# Swapping side chains on a minibinder for glutamyl-tRNA amidotransferase

The binder covers a mostly helical surface on a glutamyl-tRNA amidotransferase sequence from Candidatus Berkelbacteria. The site has a hydrophobic patch bordered by charged and polar side chains, and the 65-residue minibinder lays two helices across it.

Target sequence: MSLKQQIEIEFISALKAKNATLVSTLRMLKSAITNKEKQTGEEIDDAQILKTIEQEIKKRQESQKMYKQAGRDESAQKEQDELEILKNYLPEEMPIDELEKIIDEMVAKLDAKDIKDMGKVMGAVMAQTAGRASGDKIAQLVKTKLNA

Starting binder: SKEEEELDKLEDEYLKVYEKLLKIVREAKAKGGKQTPKERKEMNELLDKLQKIMDEMQEIEKKMQ

A model of the two together, with the target as the first chain:
């Protein structure tokens, strides 16, 4: 079953349950998916849907922070509830010690010595982690390793 | 509110259209998976209607923000 089909089934279930937060969150996600398909003219796959979910999570994290700083706790909680719903679609994150091990292996294998090698190392690490670690987190750790 | 009532109506309509689509899919599957040209046309019309309802719900939700 594709992720797109899973989202549709859960949207129908949310409509039947009258779960307003889940309905609103999944409606937004389905709209974001449709907009990307209009941009490309092609149906997007599970990997592209997961990337869309990650983007929507980041937007809600930023909004939640802004609402908290403004003292608007109810709005911040709404953003938190929505991002938790979206996180349930993401694969389990790789433990940090496993990620650091992969980074060390790729740096050694590629004989990477400084920041000029970052692109090469990033490509290899991202292929090895298979979406179980964020690109931002990988970049941060790789940069630290290559600047030592 | 007025927007909440309209969303409720559209959500109910979405469910009704979705159930019609499922009925066609189930009936085609029971006949060995072959869809007639009539069934294909009806499925496409229902899919278009689901998309229109989705667009309407999204528009109403923007007004509520």

The binder's first helix meets the target's F11, I12 and L15 and the nearby E8, K16 and K18. Its second helix runs past the target's S24, R27 and K30, and both helices reach R27.

All structures and outcomes here are computed, not measured. Each mutant carries two swaps in the binder and is compared with the parent, meaning the best design so far.

## E11Y and L15Y

Against the parent, the E11Y/L15Y mutant loses heavily on predicted affinity. In the parent, binder E11 forms a salt bridge with target R27, and binder L15 rests on the target's I12, L15 and K16. The mutant has no reliable modelled pose, so its contacts are unknown. Lost charge and added bulk are both plausible causes.

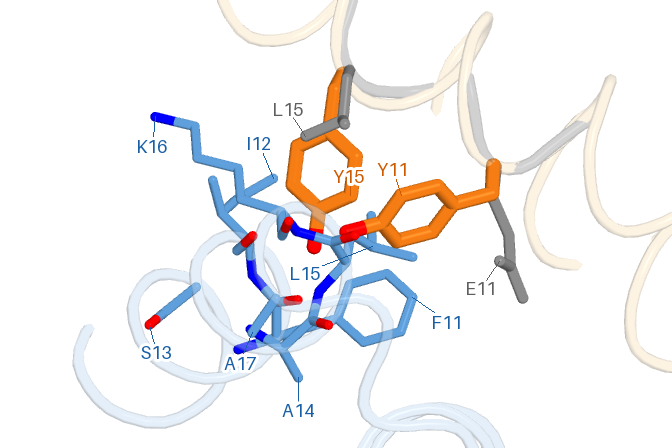
E11Y and L15Y, laid onto the parent's pose near target I12, L15 and K16, with old side chains gray, new ones orange and target residues blue. In every panel, a dashed line is a polar contact in that particular model; a bond that most other predictions lack is treated as absent in the text.

## E11N and E61K

The predicted call for E11N with E61K is sharply reduced binding. Both binder glutamates pair with target R27, one from each helix. Asparagine is neutral and lysine is positive, so neither can replace that attraction, which may be why no dependable pose emerges.

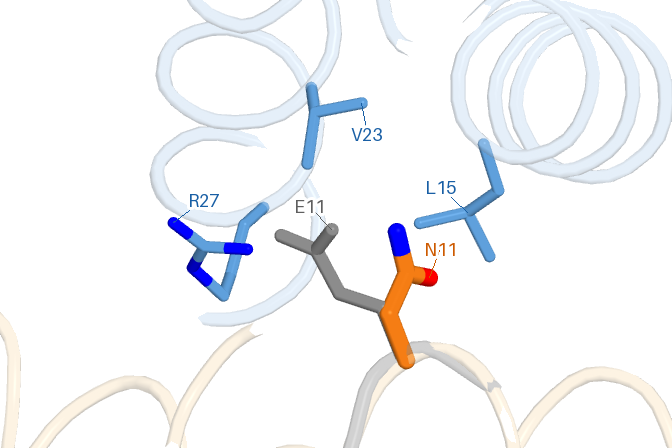
E11N, overlaid on the parent's pose beside target L15, V23 and R27.

## L15I and M57S

Versus the parent, the L15I/M57S mutant is predicted to be the stronger binder. Binder I15 keeps contact with target L15 and K16 but leaves I12, while the small S57 still lies against target R27. Elsewhere, binder D8 gains a salt bridge to target K18, and binder E61 packs against R27. The smaller side chain at 57 may let the helix settle closer, though neither swap can be credited alone. This mutant becomes the parent.

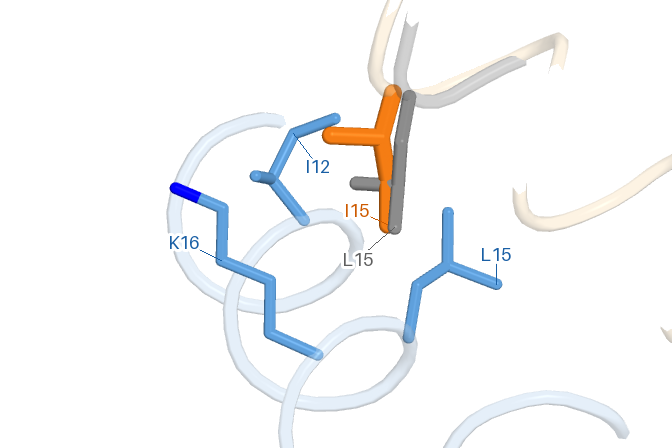
L15I among target I12, L15 and K16.

## D8E and M54I

The D8E/M54I mutant falls far behind on predicted affinity. Binder E8 keeps the salt bridge to target K18, and I54 touches the same target F11, R27 and K30 as the methionine. Binder E61 loses its packing against R27, but the contacts hardly explain so large a drop. Branched isoleucine may fit less well than flexible methionine.

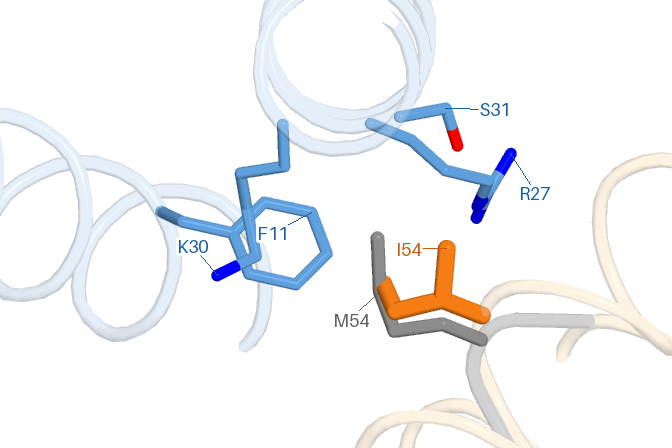
M54I beside target F11, R27, K30 and S31.

## Q51Y and Q58N

Q51Y with Q58N is predicted to reduce binding. On the binder's second helix, Y51 lies against target T34, which the glutamine only grazes. N58 preserves Q58's contact with target R27 and its hydrogen bond to S31, while binder E61 stops packing against R27. The added contact at T34 brings no net gain, and the cause of the loss is unclear.

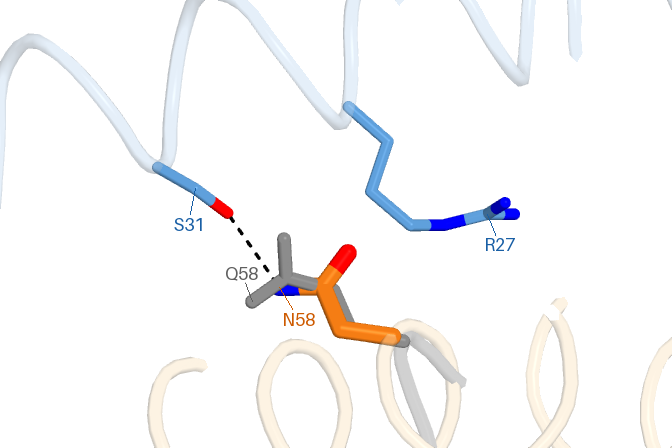
Q58N next to target R27 and S31.

## Y18P and E61M

The Y18P/E61M mutant is probably a far weaker binder, and it cannot be placed on the target with confidence. In the parent, binder Y18 covers target E8 and I12, and binder E61 bonds to target S24 and R27. Proline removes the ring and tends to break a helix, while methionine removes the charge. Either could account for the result.

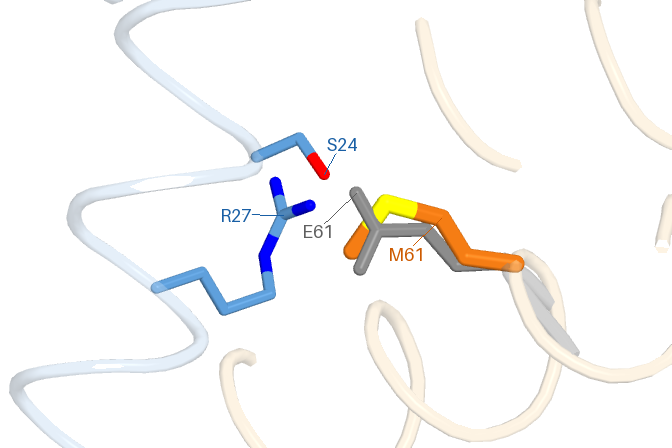
E61M, superimposed on the parent's pose near target S24 and R27.

## E11D and Q58V

Against the parent, the E11D/Q58V mutant wins on predicted affinity. Binder D11 keeps the salt bridge to target R27 and the contact with target L15 using a shorter side chain. V58 stays against R27 and trades a hydrogen bond to target S31 for packing on M28. Binder Y14 also loses a hydrogen bond to target K30, and binder E61 its packing on R27.

A less floppy acid or the new hydrophobic contact may outweigh those losses, but the two effects cannot be separated. The parent now carries these swaps along with L15I and M57S.

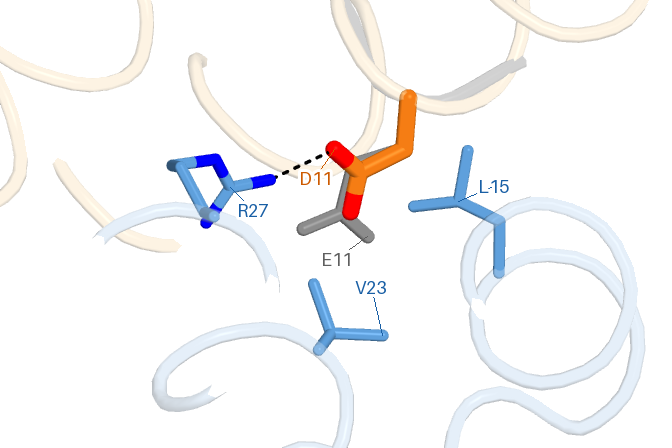
E11D beside target L15, V23 and R27.

## Y14K and I15W

The call for Y14K with I15W is a large predicted loss of binding. Binder Y14 spans the target's F11, I12 and L15 and hydrogen-bonds to its E8, with binder I15 alongside. Lysine would put a charge on that greasy patch, and tryptophan may crowd it. With no trustworthy pose, both remain inferences.

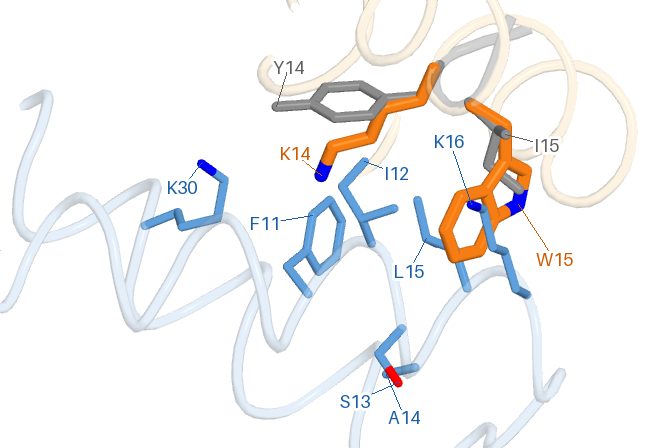
Y14K and I15W, laid onto the parent's pose by target F11, I12, L15 and K16.

## D12F and E61L

The D12F/E61L mutant is expected to bind much more weakly. Binder D12 only brushes target K18, and F12 finds no lasting partner. L61 reaches target M28 but gives up the glutamate's hydrogen bond to S24 and salt bridge to R27. Losing those polar links is the likelier cause.

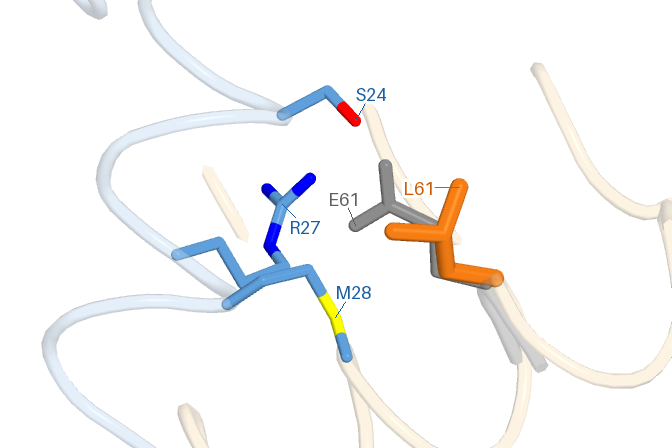
E61L near target S24, R27 and M28.

## Y14D and M54S

Predicted affinity drops steeply for Y14D with M54S, and the model settles on no clear pose. Binder Y14 and M54 meet target F11 from opposite helices. Small polar replacements would strip away much of that hydrophobic cover, and D14 could also repel target E8.

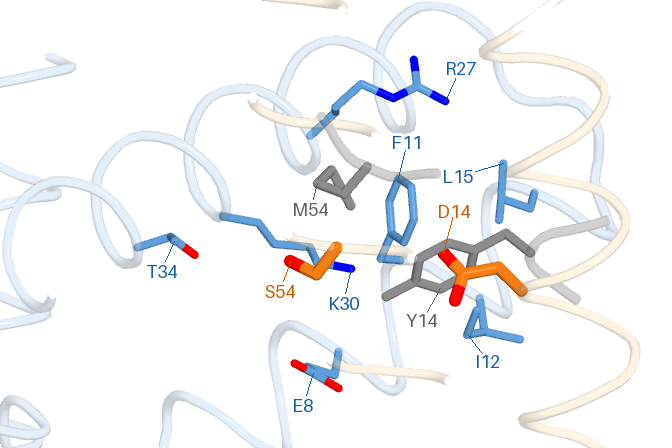
Y14D and M54S with target E8, F11, I12, L15, R27 and K30.

## V58N and E61Y

V58N with E61Y is predicted to weaken binding greatly. Binder N58 restores the hydrogen bond to target S31 but loses contact with M28. Y61 still touches target S24, without the hydrogen bond to it or the salt bridge to R27. This fits a need for an acid at 61, though the loss of valine may contribute.

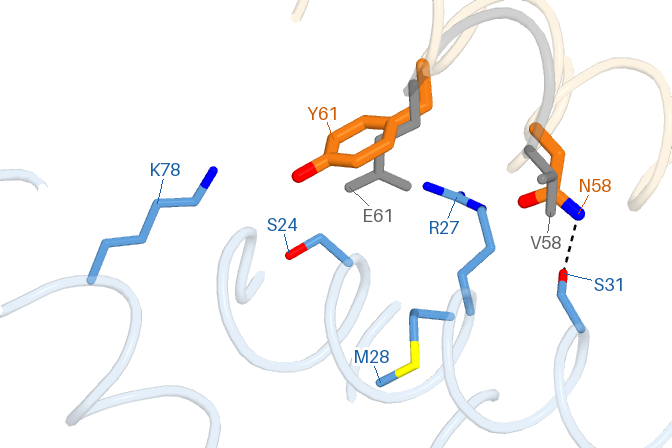
E61Y and V58N facing target S24, R27, M28 and S31.

## Y14F and Q51M

Versus the parent, the Y14F/Q51M mutant is probably much the weaker binder. Binder F14 still covers target F11, I12 and L15, but it lacks the hydroxyl that bonds to target E8, and both it and binder Y18 lose touch with that glutamate. Binder M51 gains packing on target T34, as does binder E61 on R27. The hydroxyl may anchor this edge of the interface, although Q51M could share the blame.

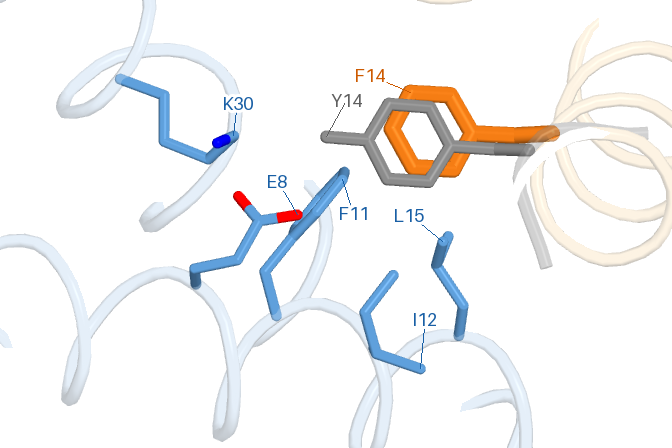
Y14F among target E8, F11, I12, L15 and K30.

## L7D and Q51S

The L7D/Q51S mutant loses by a wide margin on predicted affinity. Binder position 7 just skims target R27 before and after, so the new acid forms no salt bridge. Binder S51 loses a faint contact with target T34, while binder E61 gains packing on R27. These small changes do not explain the outcome, though aspartate and serine both favor helices less than the residues they replace.

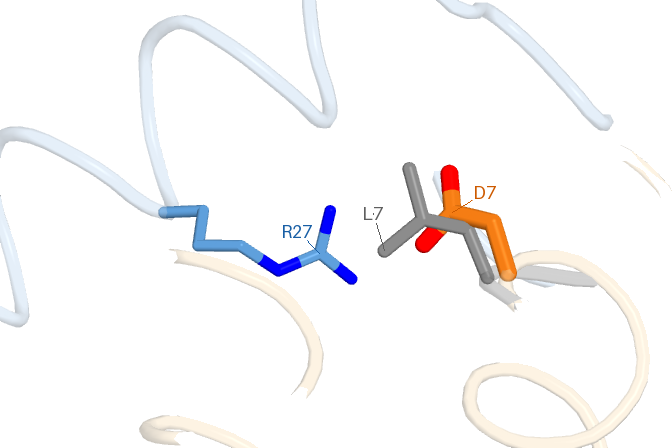
L7D near target R27.

## D8E and E19G

The predicted call for D8E with E19G is reduced binding. In the current parent, binder D8 has no stable partner, and the longer glutamate reaches target K18. Glycine at 19, however, removes the salt bridge to target K16 and may loosen the helix. The new ion pair apparently does not make up for that.

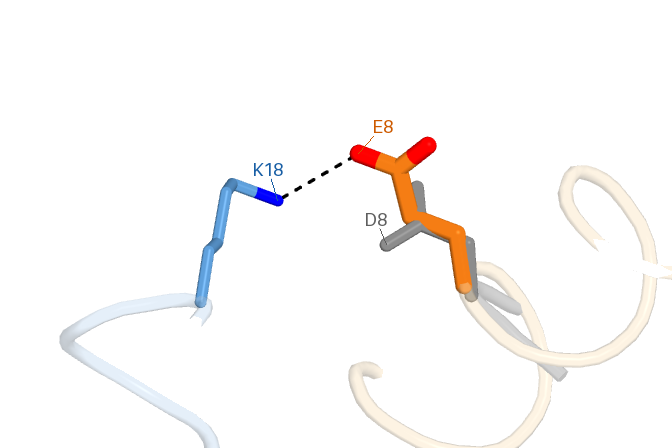
D8E beside target K18.

## I15Y and Y18W

The I15Y/Y18W mutant is expected to be far weaker than the parent. Binder Y15 touches target I12 and K16 but leaves L15, and W18 keeps I12 but leaves target E8. The whole binder shifts, breaking its Y14 hydrogen bond to E8 and its E19 salt bridge to K16. The larger rings probably do not fit the original arrangement.

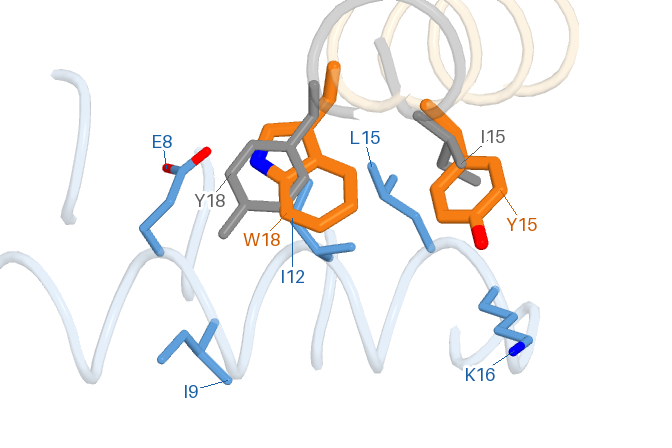
Y18W and I15Y against target E8, I12, L15 and K16.

## L7W and Y14L

Against the parent, L7W with Y14L gives up a great deal of predicted affinity, and no convincing pose is found. Leucine at binder position 14 stays hydrophobic but lacks the broad ring and the hydroxyl that reaches target E8. Tryptophan adds bulk at 7, on the fringe near target R27. The loss fits the other replacements of Y14, without isolating it.

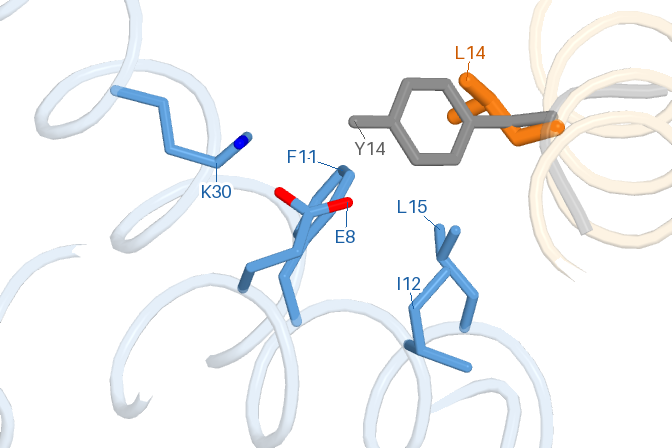
Y14L, overlaid on the parent's pose near target E8, F11, I12 and L15.

## Y18F and E19K

Y18F with E19K is predicted to lower binding. Binder F18 keeps the tyrosine's packing on target E8 and I12, and binder E61 gains packing on R27. K19 loses the salt bridge to target K16 and places a like charge nearby, making the charge reversal the more likely cause.

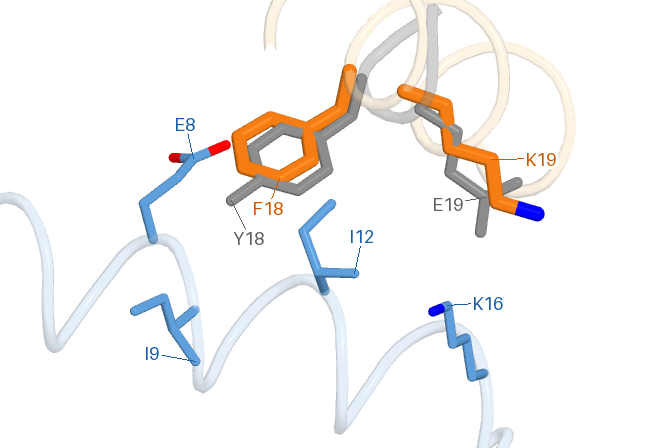
Y18F and E19K near target E8, I12 and K16.

## D8L and E19Y

The D8L/E19Y mutant is probably a weaker binder than the parent. Binder position 8 makes no persistent contact with either side chain. Y19 lies against target I12 and hydrogen-bonds to K16 in place of the salt bridge. As with glycine and lysine at 19, the result suggests that K16 is better met by a negative charge.

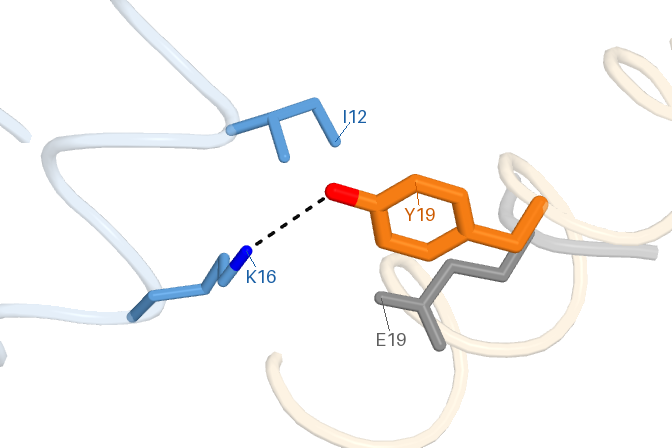
E19Y beside target I12 and K16.

## The resulting design

The best design carries E11D, L15I, M57S and Q58V. It is predicted to bind far better than the start, and its interface is modelled with confidence.

Final binder: SKEEEELDKLDDEYIKVYEKLLKIVREAKAKGGKQTPKERKEMNELLDKLQKIMDESVEIEKKMQ

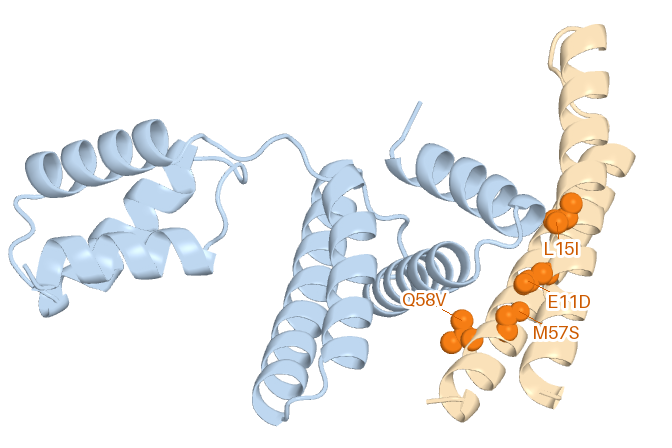
The final complex, with the target pale blue, the binder pale orange and side chains that differ from the start shown as orange spheres.

## What this target wants from a binder

Because the swaps come in pairs, preferences at single positions are inferences. The predictions favor acids at binder positions 11 and 61, flanking target R27. Aspartate suits 11, and glutamate at 61 also hydrogen-bonds to target S24. Glutamate at 19 is favored for pairing with target K16.

Over the hydrophobic patch, the predictions favor tyrosine at binder position 14, with its ring on target F11, I12 and L15 and its hydroxyl on E8. Around it they favor a medium aliphatic residue such as isoleucine at 15, tyrosine at 18 and methionine at 54. Compact side chains suit the second helix beside target R27, with serine at 57 and valine at 58, the latter also reaching target M28.

They argue against neutralizing or reversing the three acids, replacing Y14, putting large rings at 15 or placing proline within a helix. No mutant that alters the peripheral binder positions 7, 8, 12 or 51 improves predicted binding, even when it adds a contact.